# A nanobody on the N-terminal domain of DjlA

The surface covered by this nanobody was a mostly helical face of the N-terminal domain of a DjlA-type co-chaperone from Pseudomonadota. On one side lay a hydrophobic patch of leucines, alanines and a methionine, bordered by loops. On the other ran a helix displaying glutamines, threonines, an aspartate and a phenylalanine.

The target sequence: MLARRELDAQEALVCTMVLVAAADGRMSDREIGVMSGLVQTLPVFHTFSSEQLQSATGMAAELLGQEDGLAQAARLIRAALGDRLRETAYALACEVIAADHAVGQTALQMLDFVRTELHLDPLVAAALERGVRARYQTA

The starting nanobody: QVQLVESGGGLVQSGDSLRLSCTASGRTSSIIVMGWYRQAPGKRRELVADIGIGGRTNYADSVKGRFTISRDNTKDTVYLQMNSLKPEDTAVYYCNAKVFLDPPDYWGKGTQVTVSS

Structure prediction before any mutation:
């Protein structure tokens, strides 16, 4: 487990969401609910069970708790995702943040870290941010 | 787990420039945000500027255009370049770090900046 050398794409997407959800040390019930809902509804998670989500989340938390965990996670996620799924990963990270009522600076800076480590085009990243934010407007 | 040491404070005249630095040591690879807060006597501690692990910067409205935060990734050091200083910038300036999975922020001991008229 601790010597894990690669992730599959679904695990990498979960790990990306955990990065932003756990940035301040704890995942909120709201963030957990958003992650669960995304896994249950999105095509990229077809055949991905709730047991696999729990396992992938635990693996991500363990990896990120290691001394060099942020750098290792970035490397593993980058290796697991092609360009199209890197956009998906960023969109999912945006969803997790957008659903949180009180977004902190740590989560926003972690989102920026995800963007830079996935080598996303800034225009694409901005478009994804705006698209997700539009879904959560209330007036 | 992380230690922060500030330097560069001092007494300057209105209109002068000053550069603060903060060096982090310890488990610095988990630092997500580093930055500067300030506290004047009788006032609340307020954010001045911060910079994230990915390079995104934020500034308080009162310092935009005058202050610049930057980071030297090879040394785990952040700098605050303070130009066009005003007497109202007088405060103790504290280095701050937010660390992944470690919710209490880390703080330096602070460095005094005094701007005379």
């Amino acid at each position: 487990m601790l010597a894990r050398r690669e992730l599959d794409a679904q695990e990498a997407l979960v790990c990306t969401m955990v990065l932003v959800a756990a940035a301040d040390g704890r995942m909120s019930d709201r963030e957990i609910g958003v992650m669960s809902g995304l896994v249950q509804t999105l095509p990229v998670f077809h055949t991905f069970s709730s047991e696999q989500l729990q396992s992938a989340t635990g693996m991500a938390a363990e990896l990120l708790g290691q001394e060099d965990g942020l750098a290792q996670a970035a490397r593993l996620i980058r290796a697991a995702l092609g360009d199209r799924l890197r956009e998906t990963a960023y969109a999912l990270a945006c969803e997790v943040i957008a659903a949180d009522h009180a977004v902190g600076q740590t989560a926003l800076q972690m989102l920026d870290f995800v963007r830079t480590e996935l080598h996303l085009d800034p225009l694409v990243a901005a478009a994804l941010e705006r698209g997700v934010r539009a879904r959560y407007q209330t007036a | 787990q992380v230690q922060l040491v500030e330097s560069g404070g001092g007494l300057v005249q209105s209109g002068d420039s000053l550069r603060l630095s903060c060096t982090a040591s310890g488990r610095t690879s988990s630092i997500i945000v580093m930055g500067w807060y300030r506290q004047a006597p009788g006032k609340r501690r307020e954010l001045v500027a911060d910079i994230g692990i990915g390079g995104r910067t934020n500034y308080a409205d009162s310092v935009k255009g005058r202050f610049t935060i930057s980071r030297d990734n090879t040394k785990d050091t952040v700098y605050l370049q303070m130009n066009s200083l005003k007497p109202e910038d007088t405060a103790v300036y504290y280095c701050n770090a937010k660390v992944f999975l470690d919710p209490p922020d880390y703080w330096g001991k602070g460095t005094q900046v005094t701007v005379s008229s």

We number each chain sequentially, without an antibody numbering scheme. All the structures and outcomes here were predicted by computation, and none was checked by experiment.

At the start, the binder's CDR3 set F100 against the hydrophobic patch, while CDR2 lay along the helix from target Q105 to T116. CDR1 touched that helix too, and its S29 hydrogen-bonded to the backbone of target E67. Each candidate was made by substitution in the best design so far and compared with it.

## CDR2 along the helix, CDR3 on the patch

We began with G54S, and in this variant the bond with the target was predicted to be far weaker than in the starting design. The glycine had only brushed target D112, F113 and T116. With serine, no reliable binding arrangement emerged, so there were no new contacts to explain the drop.

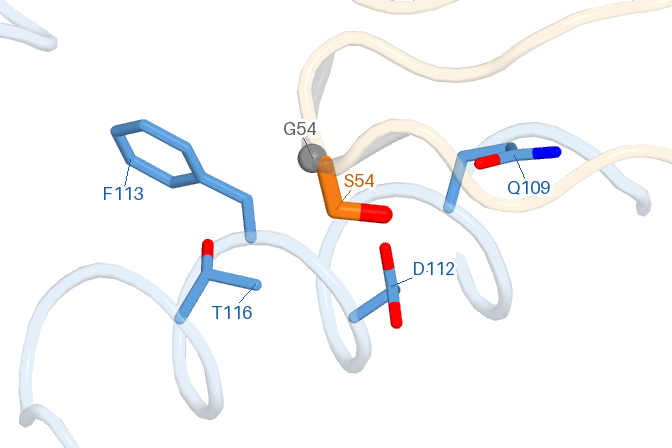
G54S laid onto the earlier pose near target Q109, D112, F113 and T116, with the old side chain gray, the new one orange and target residues blue. Only one of the repeated predictions is pictured each time, with dashes for its possible hydrogen bonds; the description keeps to bonds found in a majority of the models.

The next candidate combined G54S, R56K and F100I, and its predicted affinity came out ahead. S54 now rested against target T116. K56 kept a backbone hydrogen bond to target Q109 but lost the one to D112, and I100 covered less of the patch than phenylalanine had. No single substitution could take the credit, though serine was evidently acceptable in this company. All three were carried forward.

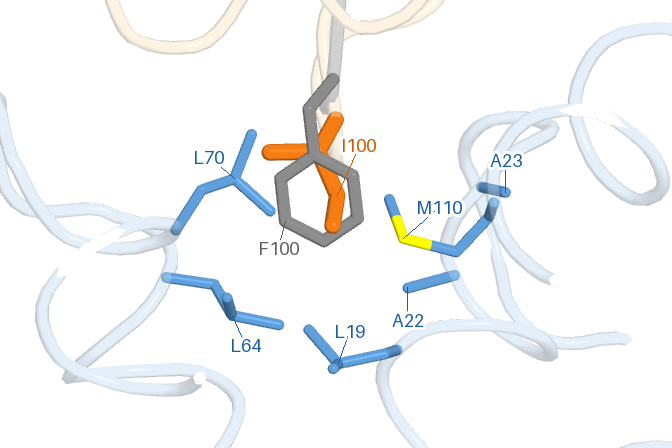
F100I among target L19, A22, A23, L64, L70 and M110.

With L101G, the nanobody was predicted to associate more readily than the best design so far. The leucine had leaned on target A22, A61 and L64. Glycine gave that up and formed a backbone-to-backbone hydrogen bond with target A23, while the binder's I100 gained contact with target A23 and M110. Removing the side chain probably let the loop settle closer. G101 stayed.

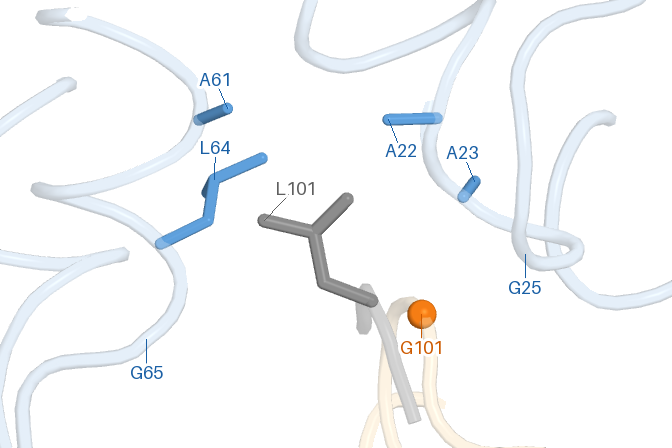
L101G near target A22, A23, G25, A61 and L64.

When K56R was introduced, the model made the nanobody a much looser partner. Arginine still lay against target D112, but the backbone hydrogen bond to Q109 disappeared, as did the contact between binder S54 and target T116. Both side chains are positive, so the difference may have lain in how CDR2 was seated. Lysine was kept.

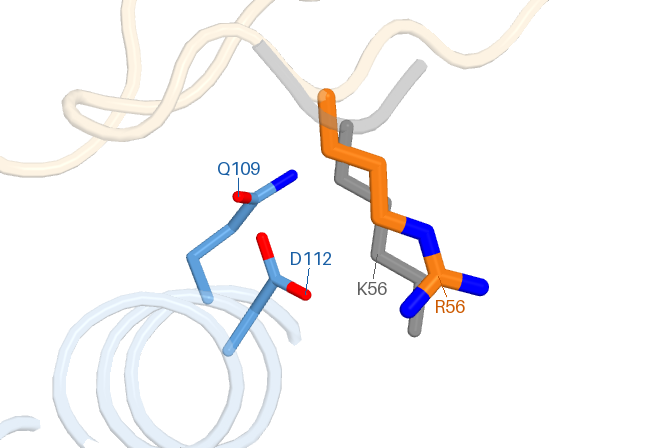
K56R beside target Q109 and D112.

I100Y in the binder strengthened predicted binding. Isoleucine had touched target A23, L64 and M110. Tyrosine reached L19, A22 and L70 as well, and hydrogen-bonded to the backbone of L19. A broad ring plausibly suited this patch by burying more nonpolar surface. Although the binder's R27 lost a hydrogen bond to target G65, this became the best design so far.

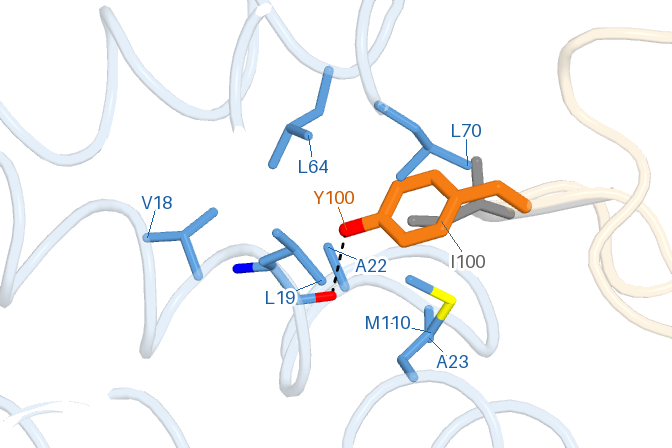
I100Y among target L19, A22, A23, L64, L70 and M110.

## Around the rim of the interface

Variant D102V behaved in the model much like the best design so far. The aspartate had no lasting contact with the target, and valine only grazed target A23. With so little engaged, removing the charge apparently mattered little, and the substitution was not adopted.

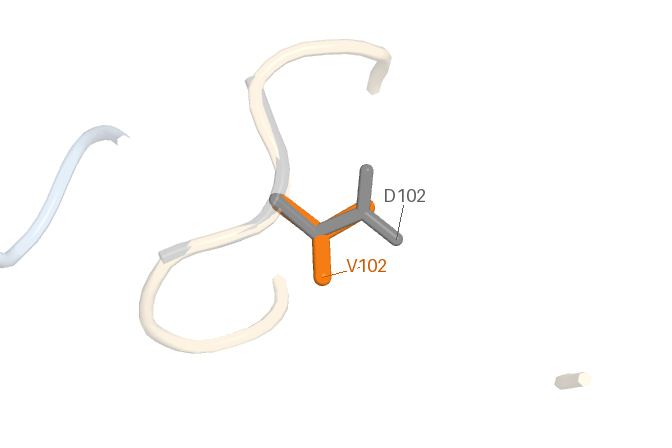
D102V, with no target residue close enough to be drawn.

In the V33I variant, the computed bond with the target was far weaker. Valine in CDR1 had sat against target Q109, whereas isoleucine met R115, with the whole nanobody in a different pose. One extra methylene may have disturbed the fit in this particular background. Valine stayed.

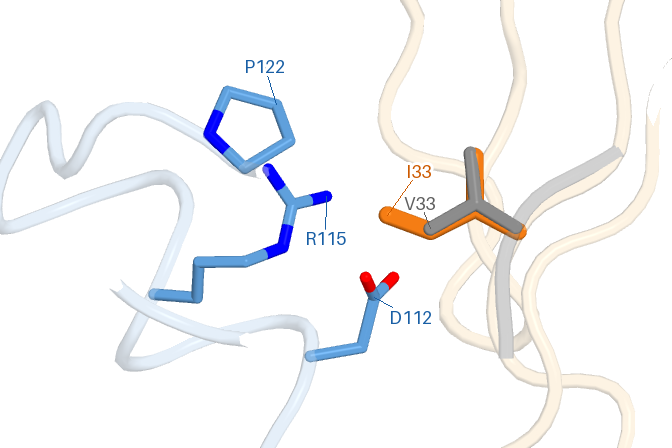
V33I, with the old binder laid onto the new pose, near target D112, R115 and P122.

For M34V, K56R and D102V together, predicted affinity came out about even. Position 34 made no lasting target contact with either side chain, R56 lay on target D112 as lysine had, and V102 skimmed target A23. The binder's D50 gained a hydrogen bond to target Q105, while Y100 lost touch with target A22. Arginine was therefore tolerable here, but nothing was carried forward.

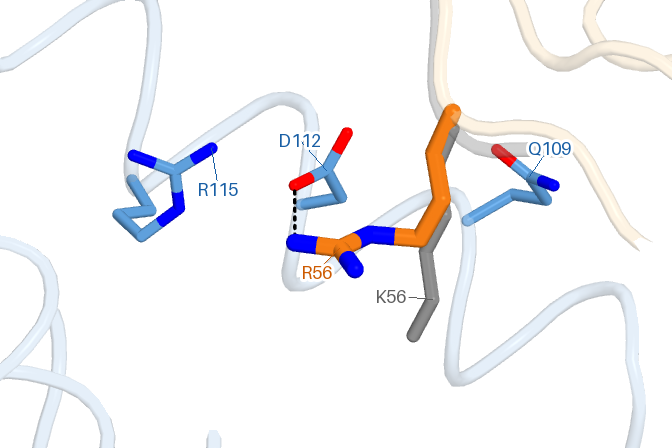
K56R near target Q109, D112 and R115.

With D50N, the nanobody was expected to associate far less readily. The aspartate had only lightly touched target Q105 and Q109. Asparagine made no lasting contact, and the pose changed. The carboxylate may have helped orient the binder or organize its loops, but such faint contacts did not explain so large a loss. D50 was retained.

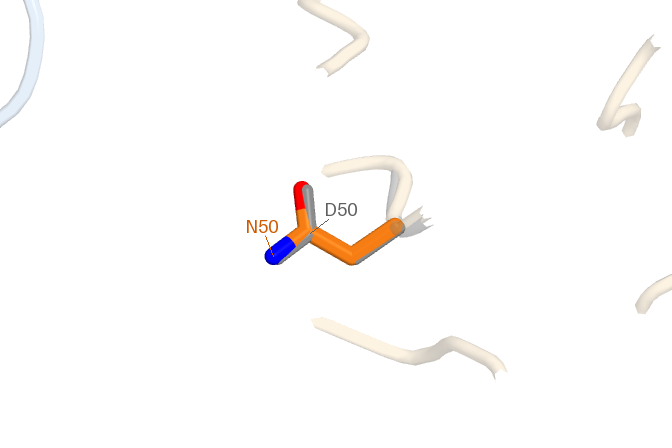
D50N, with the old binder laid onto the new pose and no target residue close enough to be drawn.

## The CDR2 tip and the hydrophobic patch

Introducing I53T, S54E, V99A and Y100F gave a much looser predicted partner, with no dependable pose. Previously, I53 had rested on target F113, S54 on T116 and Y100 across the patch, while V99 brushed target A23. Less hydrophobic cover for F113, or a new negative charge near D112, could have hurt, but the effects could not be separated. The candidate was set aside.

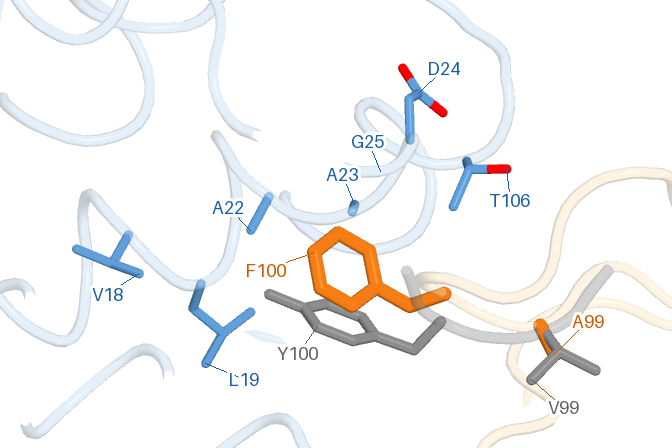
Y100F and V99A laid onto the earlier pose near target L19, A22, A23 and T106.

Y100L weakened modelled binding. Leucine kept contact with target A23 and L64 but lost L19, A22, L70 and M110, along with the hydrogen bond. Being hydrophobic did not seem sufficient for a side chain that could not span the patch, and tyrosine remained.

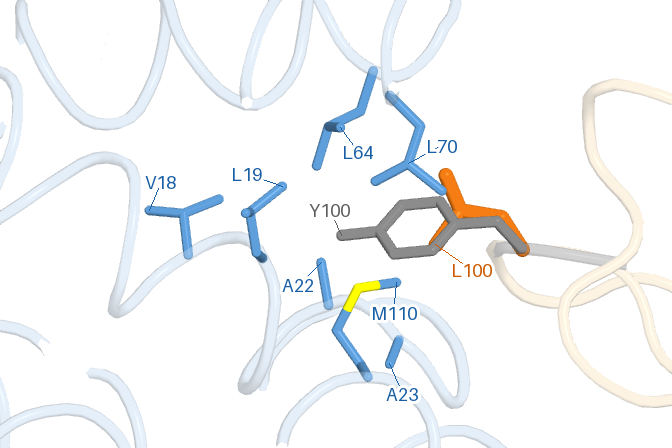
Y100L among target L19, A22, A23, L64, L70 and M110.

Variant S54D was computed to be a severely compromised binder. Serine had fitted against target T116, but aspartate yielded no trustworthy pose. Repulsion from the nearby target D112 was a reasonable guess, consistent with the candidate that carried glutamate here. Serine stayed.

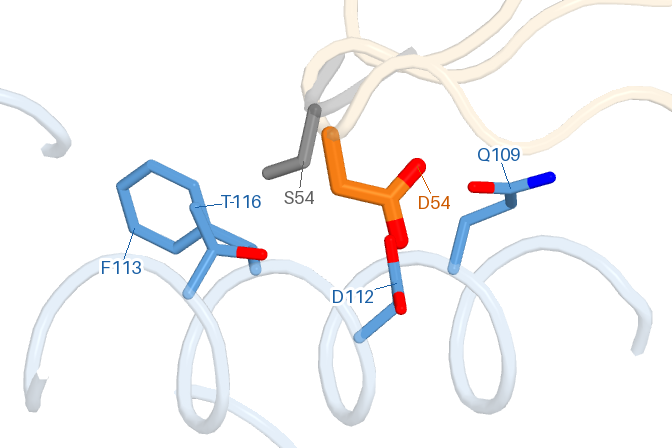
S54D laid onto the earlier pose near target Q109, D112, F113 and T116.

## The glutamines and the CDR3 loop

In the variant carrying V33I, K56R, D102V and P104E, the bond with the target was predicted to be stronger. I33 touched target Q105 as well as Q109. R56 lay along target Q109 and D112, with a backbone hydrogen bond to Q109. V102 skimmed target A23 through G25, position 104 stayed clear of the target, and Y100 lost contact with target A22.

V33I and K56R had each fared very poorly alone, so their effects apparently depended on the surrounding sequence. We could not assign the gain to any one substitution, and all four went forward.

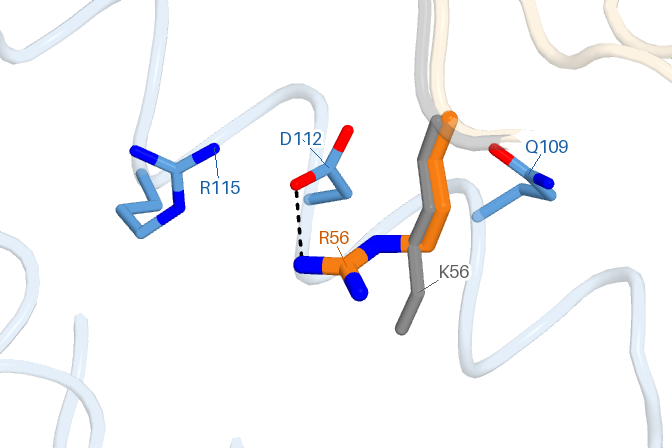
K56R near target Q109, D112 and R115.

With S30Y, I53D, G101T and P103K, predicted affinity fell far behind, and no convincing pose was found. S30 had barely reached target E67, and P103 had grazed target D24 and G25. I53 had covered target F113, and G101 had bonded to target A23. Placing a charge against the phenylalanine was one possible cause, though the combination could not establish it. None was kept.

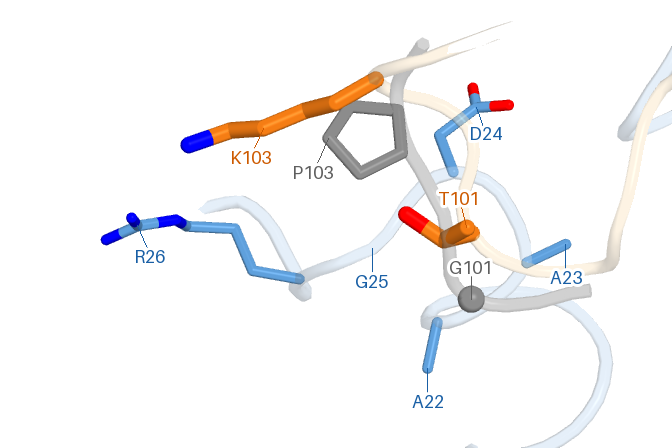
G101T and P103K laid onto the earlier pose near target A22, A23, D24, G25 and R26.

With G101T alone, the nanobody was modelled to associate less readily. The backbone hydrogen bond to target A23 survived, and the binder's I32 even gained contact with target T106, so the contacts did not account for the decline. Glycine may have allowed a loop shape less comfortable for threonine or the original leucine, and it was retained.

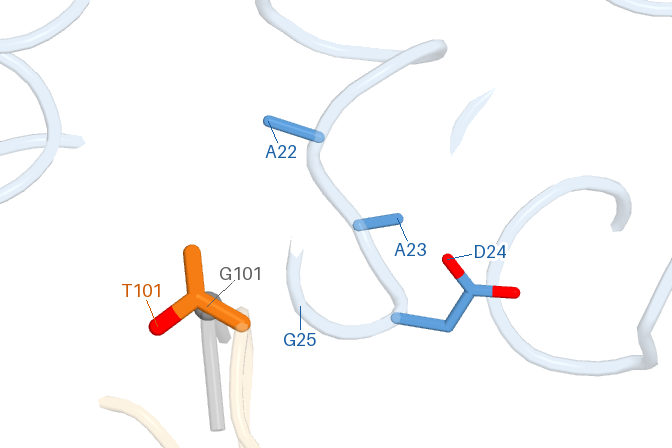
G101T beside target A22, A23, D24 and G25.

## The center of the patch

When Y100F was introduced, the predicted grip on the target was essentially unchanged. Phenylalanine lost the hydrogen bond to target L19 but covered the same residues and added A22. That suggested the ring mattered more than the hydroxyl. With no clear gain, tyrosine stayed.

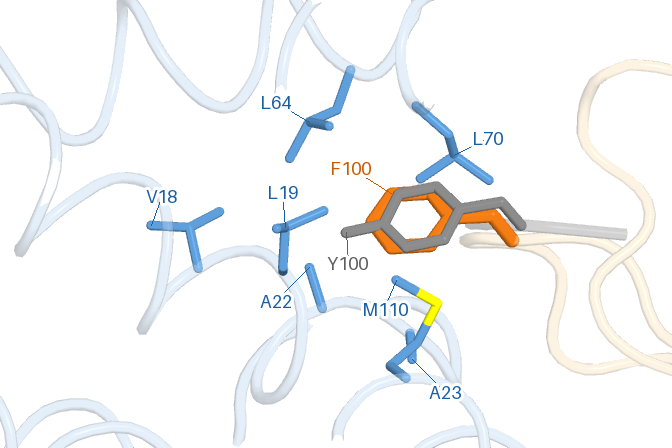
Y100F among target L19, A22, A23, L64, L70 and M110.

Y100L, now in the background containing I33 and R56, greatly weakened predicted binding. Leucine touched target A23, L64 and L70 but gave up L19, M110 and the hydrogen bond, while the binder's I32 picked up target T106. Since phenylalanine had managed without that bond, the lost coverage was the likelier cause. The substitution was not adopted.

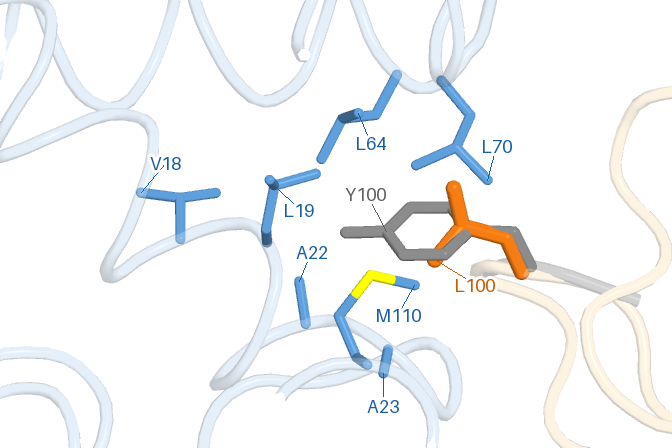
Y100L among target L19, A22, A23, L64, L70 and M110.

## What this surface asks of a binder

The best design overall came from the candidate combining V33I, K56R, D102V and P104E. It was predicted to bind far better than the starting nanobody, with a confidently modelled interface. Its net substitutions were V33I, G54S, F100Y, L101G, D102V and P104E, position 56 having returned to arginine.

Its sequence: QVQLVESGGGLVQSGDSLRLSCTASGRTSSIIIMGWYRQAPGKRRELVADIGISGRTNYADSVKGRFTISRDNTKDTVYLQMNSLKPEDTAVYYCNAKVYGVPEDYWGKGTQVTVSS

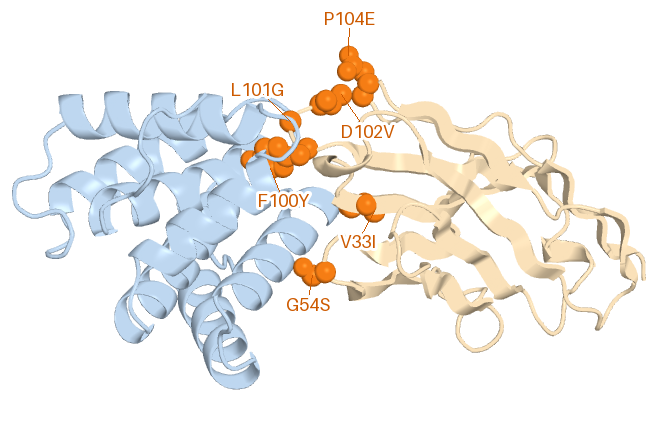
The final complex, with the target pale blue, the binder pale orange and side chains differing from the start shown as orange spheres.

The predictions favored an aromatic ring, tyrosine or phenylalanine, at binder position 100, spanning target L19, A23, L64, L70 and M110. Beside it they favored glycine at 101, with its backbone bonded to target A23.

Along the helix, the preferred design placed hydrophobic I53 on target F113, small neutral S54 on T116, and a long positive side chain at 56 beside Q109 and D112. In CDR1, I32 met target M110 and I33 met the glutamines, while R27 and S29 held target E67. The choices at 33, 54 and 56 depended on context and were best judged in combination.

The predictions argued against leucine at 100, threonine or leucine at 101, an acidic residue at 54 and asparagine in place of D50. More tentatively, since it was only tried alongside other substitutions, they also discouraged a polar or charged residue at 53.